# A helical minibinder against an actinomycete primase/polymerase domain protein

The target was a DNA primase/polymerase bifunctional N-terminal domain-containing protein from Actinomycetes. Its binding site combined one face of a helix, a largely hydrophobic patch on neighbouring strands, and a rim of loops bearing charged and polar side chains.

Target sequence: MHTRVDDELDVTEWLLQAADDPARARAEWQTMDVALLRCGVHFSAIRAPAGVVFAVARSEDRVRVNEYLAAALHGGPVFVDRQSGWYYFLVPSGACASWRVPDTVWLGADSYLGVPHPSIDSSQCLARSSWCVAPDRPEAVCQADAVAQTVNLGRFLLAGARETDDV

Starting binder, 63 residues: DEDEEIEKKAEKLIKKFEMIMDRLNELLENGGDGPENEFKIDWYKDMLEWVFKIFMKAMEKLR

The predicted pose of the binder on its target:
Amino acid sequence: MHTRVDDELDVTEWLLQAADDPARARAEWQTMDVALLRCGVHFSAIRAPAGVVFAVARSEDRVRVNEYLAAALHGGPVFVDRQSGWYYFLVPSGACASWRVPDTVWLGADSYLGVPHPSIDSSQCLARSSWCVAPDRPEAVCQADAVAQTVNLGRFLLAGARETDDV
Amino acid sequence: DEDEEIEKKAEKLIKKFEMIMDRLNELLENGGDGPENEFKIDWYKDMLEWVFKIFMKAMEKLR
């Protein structure tokens, strides 16, 4: 039987497999709430702008956006870097050859990513990055197609809003 | 009191600053030339700028 505490420990250990130095990553989480992890082996990520996410969620309210993302991604993990305004969707580590979504970047084997500790959510006021939807188990990732649908819908809604503003 | 809370936040931010600086120095002395090392340096520099911004905001409340 898994408990929530056991799941968090398992998730933490899964993420640490992507660290160049697990001890450094633990210290970075302890001190900065965010640790630098390698993409492309145990997970990859898709980076998308907050404006697209706000558009598809039809809100800029943090709680409402996070609720939307949880539903749209079927619980797939997403975090936000509030300083940069980028959202990061964890996805399978496979090749990105087929990824063709404008305004996004696939972060694979040639990339590093600052990943917040799984316990850091939007209530942490000193944390730069926080989970909108935290991973609930080891190897929890979004389906890339779900991310693409979400981003493309947001892009479509932004294009529609621009057309009305031009009139 | 409020001043003591701000000073505790500043101490936490100084620890963050010191960790980032130590890591940057290590990368500059021991890191190789290449895009991997550049990503790491850029990330720690960007984190350093963030920590400094929050530190300055906290210090403004003391004044």

The binder's first helix lay against target residues Arg24 to Met32, while its second crossed target Val34, Leu36 and Tyr112 and reached Gln83 and Arg128. All structures and binding effects described here were computed, not measured. Each step mutated the best binder so far, called the incumbent, and was compared with it.

## The target helix and the adjoining strands

Step 1, R23D, was predicted to diminish binding. Binder Arg23, in the first helix, had packed against target Arg24 despite their like charges. Aspartate might have seemed a better partner, but it only grazed target Thr31, and binder Met19 lost its packing on target Ala27, Glu28 and Met32. The long arginine side chain perhaps helped seat this helix. The starting design remained the incumbent.

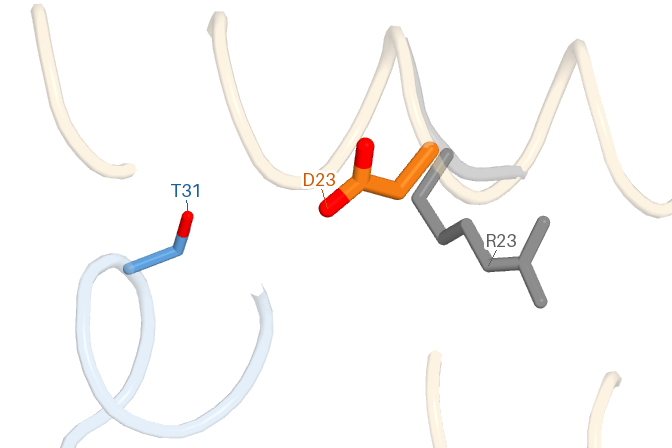
R23D near target Thr31, with the old binder laid onto the new pose, the old side chain gray, the new one orange and target residues blue. In every panel, a dashed line is a polar contact in that particular model; a bond that most other predictions lack is treated as absent in the text.

Step 2 combined F39Q, Y44N and W50Q, which were predicted to diminish binding sharply. No reliable pose emerged. In the incumbent's second helix, Tyr44 had hydrogen-bonded to target Glu28 and rested on Leu36, Trp50 had covered target Gln83 and Arg128, and Phe39 had made only glancing contact. Trading aromatic rings for amides probably removed too much packing surface, though no single mutation could be blamed.

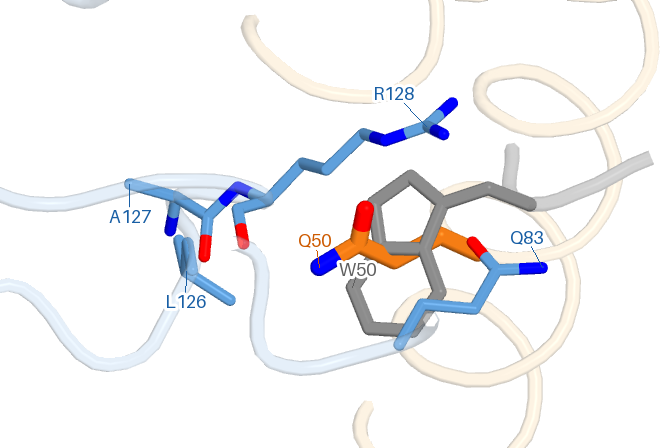
W50Q with target Gln83, Leu126, Ala127 and Arg128.

In step 3, K16Q, R23N and Y44K were likewise predicted to diminish binding greatly, leaving the binder without a dependable placement. Binder Lys16 had hydrogen-bonded to the backbone of target Thr31 and leaned on Met32, and it was replaced along with Arg23 and Tyr44. A lysine at 44 could in principle pair with target Glu28, but it offered no flat ring for target Leu36.

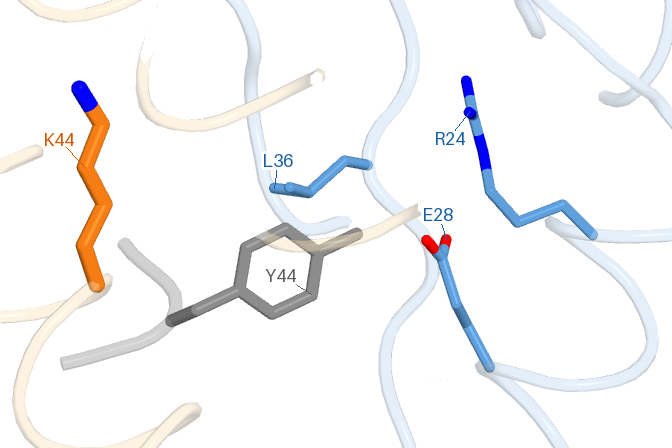
Y44K with target Arg24, Glu28 and Leu36.

R23M, Y44N and D46N, in step 4, were predicted to diminish binding severely. The pose was again unresolved. Binder Asp46 had held target Arg128 through a salt bridge and a backbone hydrogen bond, and neutral asparagine could not supply the charge. Still, the mutated position common to this step and the previous two was binder Tyr44.

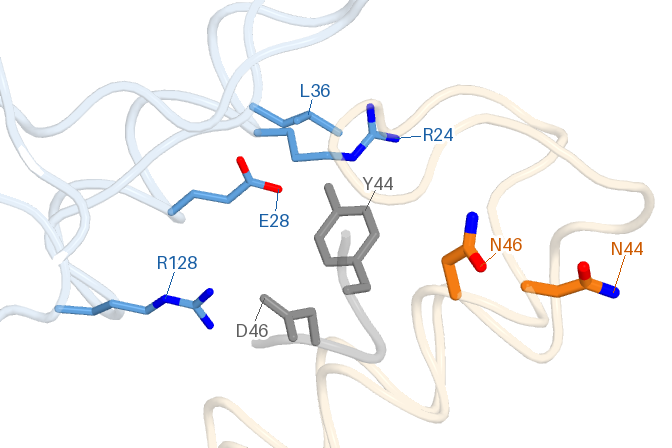
Y44N and D46N laid onto the incumbent's pose, with target Arg24, Glu28, Leu36 and Arg128.

Step 5 made the single mutation W43F, and it was predicted to diminish binding by a wide margin. Binder Trp43, midway along the second helix, had spanned target Met32, Val34, Leu36 and Gly114. Phenylalanine kept the strand contacts but no longer reached Met32, and binder Met47 came off target Val34. Glycine leaves room for a broad ring, and the smaller phenyl group apparently underfilled this hollow.

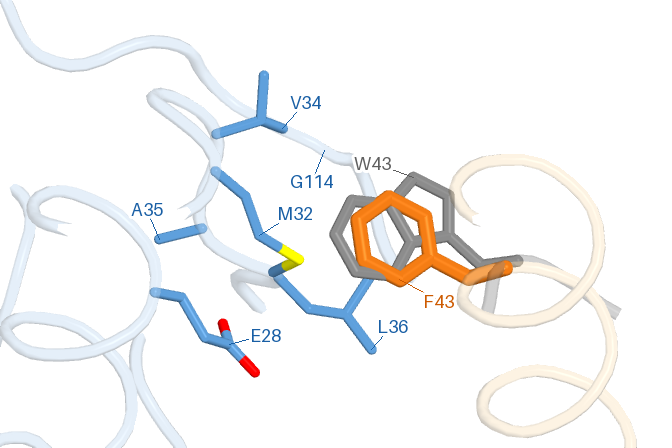
W43F with target Glu28, Met32, Val34, Leu36 and Gly114.

## The polar rim and the surface around Leu36

For step 6, the set E36D, F39N, D46Y and K53L was predicted to diminish binding strongly. Binder Asp36 kept the glutamate's salt bridge to target Arg38 but not its hydrogen bond to Tyr112, and Asn39 merely brushed target Asp110. Tyr46 gave up the salt bridge to target Arg128, Leu53 could not hydrogen-bond to target Gln83 as lysine had, and binder Glu26 parted from target Arg24. The accumulated loss of polar contacts was a plausible cause.

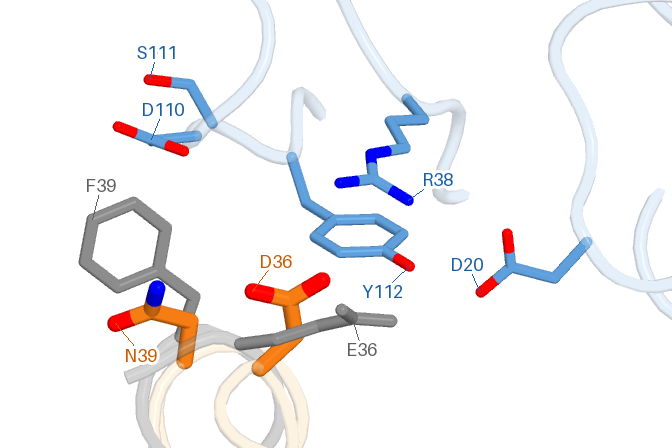
E36D and F39N with target Asp20, Arg38, Asp110, Ser111 and Tyr112.

Step 7 brought K16H, E36I, K40M and Y44R, together predicted to diminish binding substantially. The binder shifted, leaving its Ile36 and Arg44 without stable partners. Met40 still touched target Tyr112 but lacked the lysine's salt bridge to target Asp20, and His16 only rested on target Thr31. New contacts from the first helix, including binder Lys9 with target Asp33, evidently did not compensate.

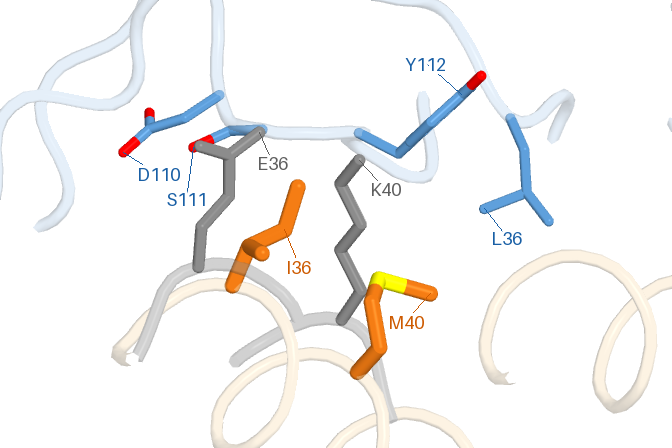
K40M and E36I with target Leu36, Asp110, Ser111 and Tyr112, the old binder laid onto the new pose.

Y44R alone, in step 8, was predicted to diminish binding drastically. No credible pose remained, so a change at this position was sufficient to disrupt the modelled complex. Binder Tyr44 had offered both a hydrogen bond to target Glu28 and a rigid surface to target Leu36. A flexible, charged side chain presumably could not do both jobs.

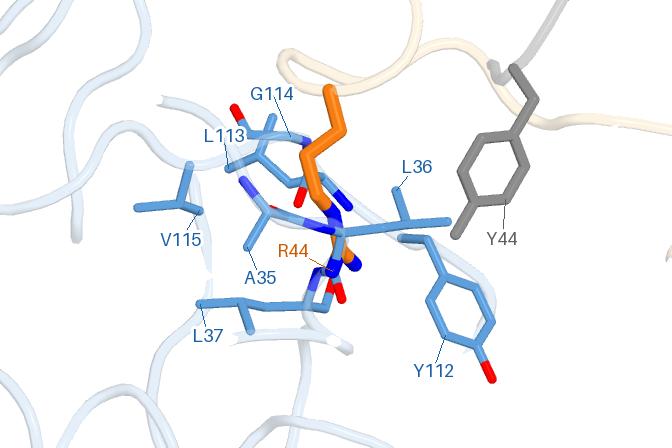
Y44R laid onto the incumbent's pose, with target Ala35, Leu36, Tyr112 and Gly114.

Step 9, with K15R, I20V, F39L and K40P, was predicted to diminish binding. Binder Arg15 and Leu39 stayed peripheral, and Val20 still touched target Met32. Pro40, however, lost the lysine's contacts with target Asp20 and Leu36, and binder Glu36 lost its salt bridge to target Arg38. Proline lacks a backbone amide hydrogen and may also have disturbed the second helix. The starting design was still the incumbent.

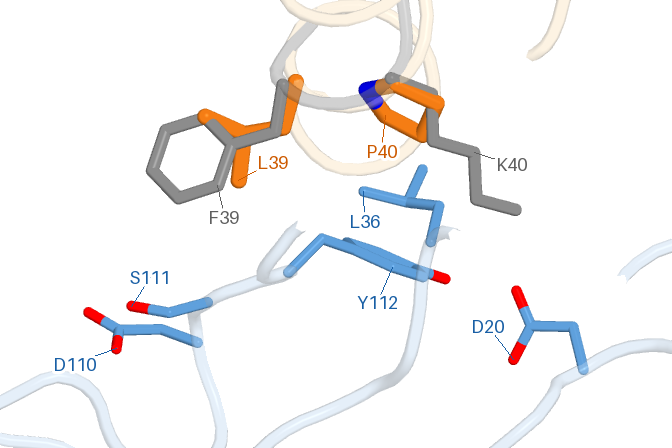
K40P and F39L with target Asp20, Leu36, Asp110 and Tyr112.

## The face from Ala27 to Met32 and its surroundings

The step 10 mutations, K15G, M19Q, I20Q and D46H, were predicted to diminish binding markedly. Binder Met19 had nestled among target Ala27, Glu28, Thr31 and Met32, whereas glutamine only skimmed that face. Gln20 gained a hydrogen bond to target Thr31, but His46 hardly reached target Arg128 and Gly15 made no lasting contact. Weaker nonpolar packing, lost salt bridges and a helix-destabilizing glycine could all have contributed.

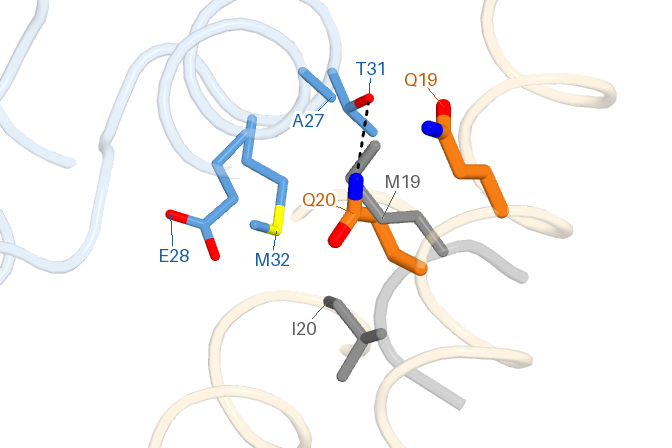
M19Q and I20Q with target Ala27, Glu28, Thr31 and Met32.

In step 11, M19L, F39Q, W43F and F55R were predicted to diminish binding heavily. The binder found no trustworthy pose. Its Phe55 had made no steady target contact, and Phe39 very little. W43F had been costly by itself and could account for the result, so little could be concluded about the other three mutations.

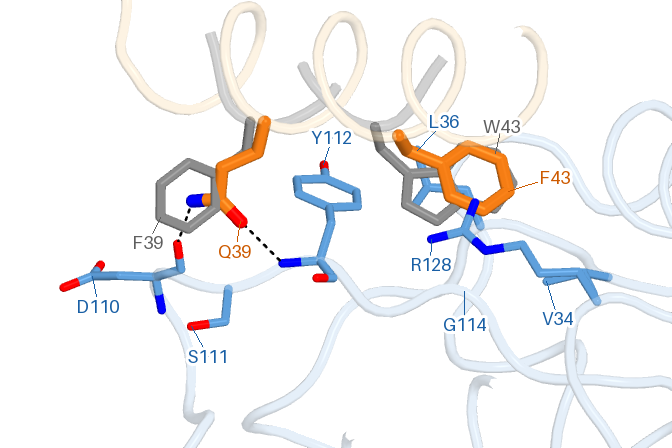
W43F and F39Q with target Val34, Leu36, Asp110, Tyr112 and Gly114.

Step 12 took M19L by itself, and it was predicted to boost binding. Binder Leu19 packed on the same target residues as methionine, Ala27, Glu28, Thr31 and Met32, while binder Met47 gained contact with Met32. Leucine is less flexible and favors helices, so it may have filled the spot at a smaller entropic cost. This variant became the incumbent.

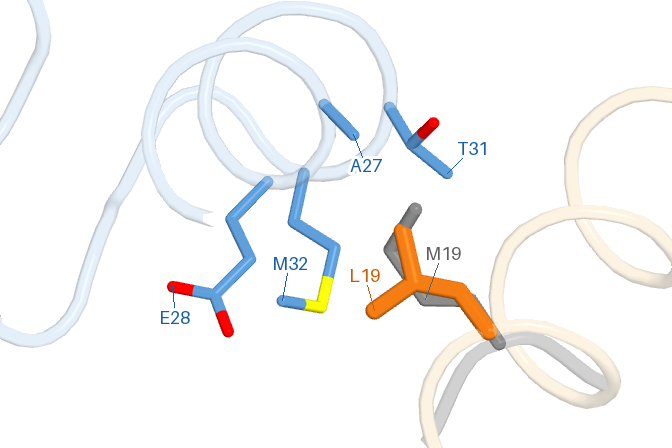
M19L with target Ala27, Glu28, Thr31 and Met32.

R23Y, K40T and Y44E made up step 13 and were predicted to diminish binding steeply. The complex could not be placed with confidence. Binder Arg23, which had lain against target Arg24, was gone, as was the lysine that had paired with target Asp20. A glutamate at 44 would also have set negative charge near target Glu28, in place of the ring on Leu36.

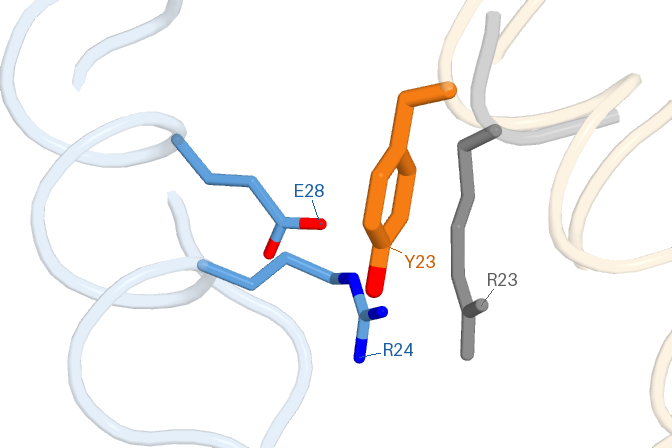
R23Y laid onto the incumbent's pose, with target Arg24 and Glu28.

Step 14 introduced K16L, L19F and E36F, which were predicted to diminish binding. Binder Leu16 and Phe19 kept their predecessors' partners on the target helix. Phe36 lay against target Asp110 and Tyr112 but forfeited the salt bridge to Arg38. That was the clearest loss, although the bulkier ring at 19 may also have fitted less well.

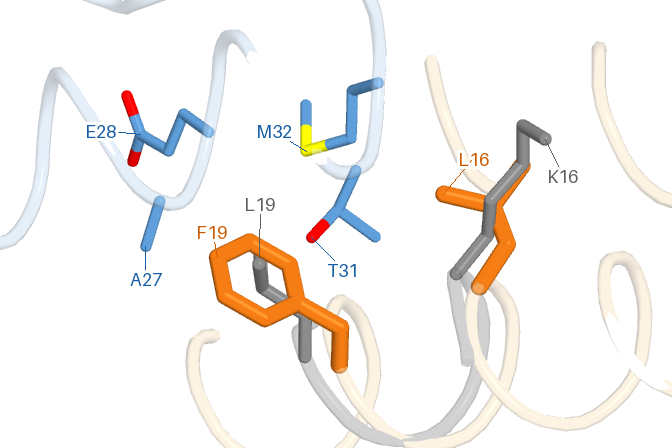
L19F and K16L with target Ala27, Glu28, Thr31 and Met32.

With L19Y, I20L and M47I, step 15 was predicted to diminish binding too. Binder Tyr19 and Leu20 retained their contacts, but Ile47 scarcely reached target Val34 and Arg128, where methionine had packed on both and on Met32. Binder Tyr44 also lost its packing on target Glu28. The shorter, branched isoleucine may have loosened the centre, despite new contacts elsewhere. The M19L variant stayed the incumbent.

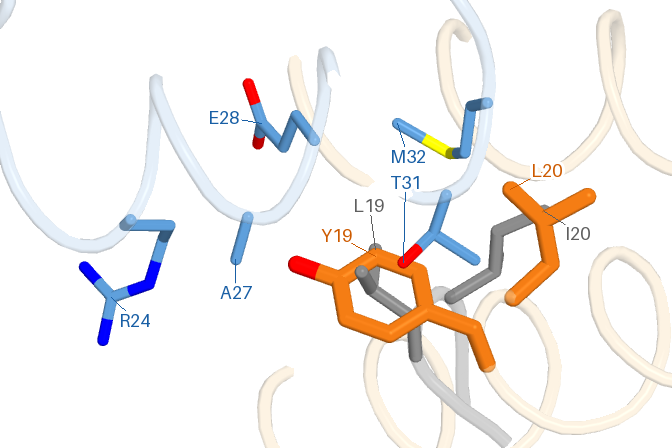
L19Y and I20L with target Arg24, Ala27, Glu28, Thr31 and Met32.

## The loops flanking the site

Step 16, comprising E5F, I54E and M56A, was predicted to boost binding. Near the start of the first helix, binder Glu5 had lacked a steady partner, but phenylalanine packed on target Leu126, as did binder Lys9. Binder Met47 lost contact with target Met32. Covering the leucine was the likeliest benefit, though positions 54 and 56, which stayed clear of the target, could have acted indirectly. All three mutations passed into the new incumbent.

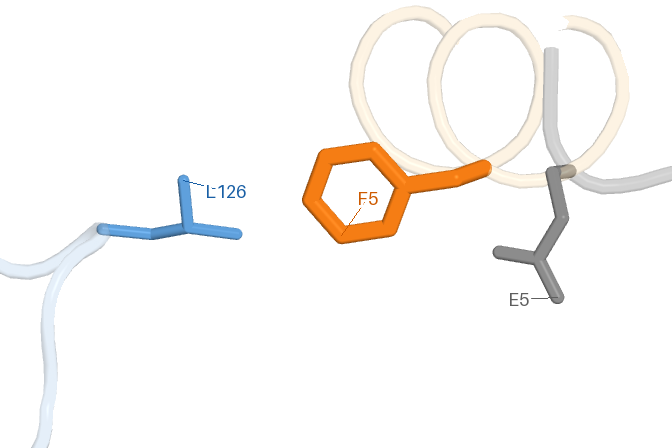
E5F with target Leu126, the old binder laid onto the new pose.

In step 17, K9R, K16M, E36D and F39Q were predicted to boost binding further. Binder Phe39 had rested on target Asp110 and Ser111, whereas glutamine hydrogen-bonded to the backbone of Asp110 and Tyr112, a chemistry suited to exposed peptide groups. Binder Asp36 kept the salt bridge to target Arg38 while losing the hydrogen bond to Tyr112. Arg9 and Met16 preserved the earlier packing, and binder Lys12 gained a salt bridge to target Asp33. The credit could not be divided, and all four mutations were kept. F39Q and E36D had appeared earlier in poorer variants, a reminder that a combination's outcome need not describe each member.

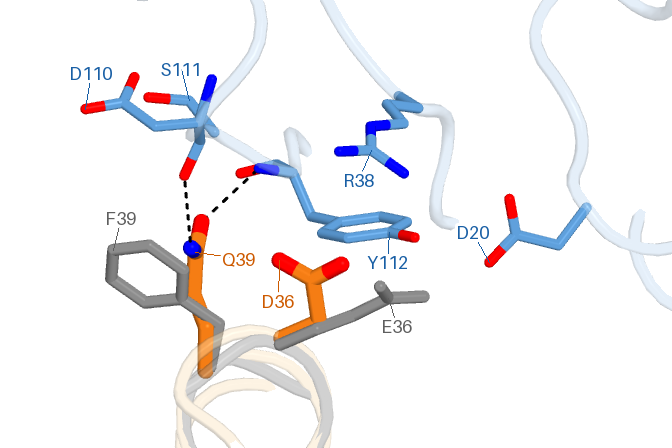
F39Q and E36D with target Asp20, Arg38, Asp110, Ser111 and Tyr112.

## The whole interface

The step 17 variant was the best design overall, carrying E5F, K9R, K16M, M19L, E36D, F39Q, I54E and M56A. It was predicted to bind far better than the start, through a confidently modelled interface.

Final sequence: DEDEFIEKRAEKLIKMFELIMDRLNELLENGGDGPDNEQKIDWYKDMLEWVFKEFAKAMEKLR

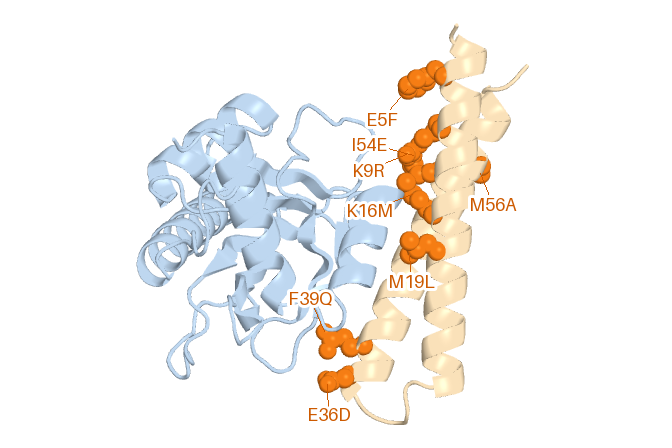
The final complex, with the target pale blue, the binder pale orange and side chains that differ from the start as orange spheres.

The predictions favored an aromatic centre, with binder Trp43 over target Met32, Val34, Leu36 and Gly114, and binder Tyr44 linking target Glu28 and Leu36. On the target helix they favored leucine at binder position 19 and arginine rather than aspartate at 23. These were the preferences supported by single mutations.

Combined mutations pointed, less firmly, to complementary charges around that centre: binder acids at 36 and 46 for target Arg38 and Arg128, and binder Lys40 for target Asp20. They also favored keeping binder Met47 and Trp50 against target Arg128, with Phe5 on target Leu126 and Gln39 at the backbone around target Asp110. The changes to avoid, by these predictions, were shrinking Trp43, replacing Tyr44 with a charged or small polar residue, placing proline in the second helix, and giving up the rim's salt bridges.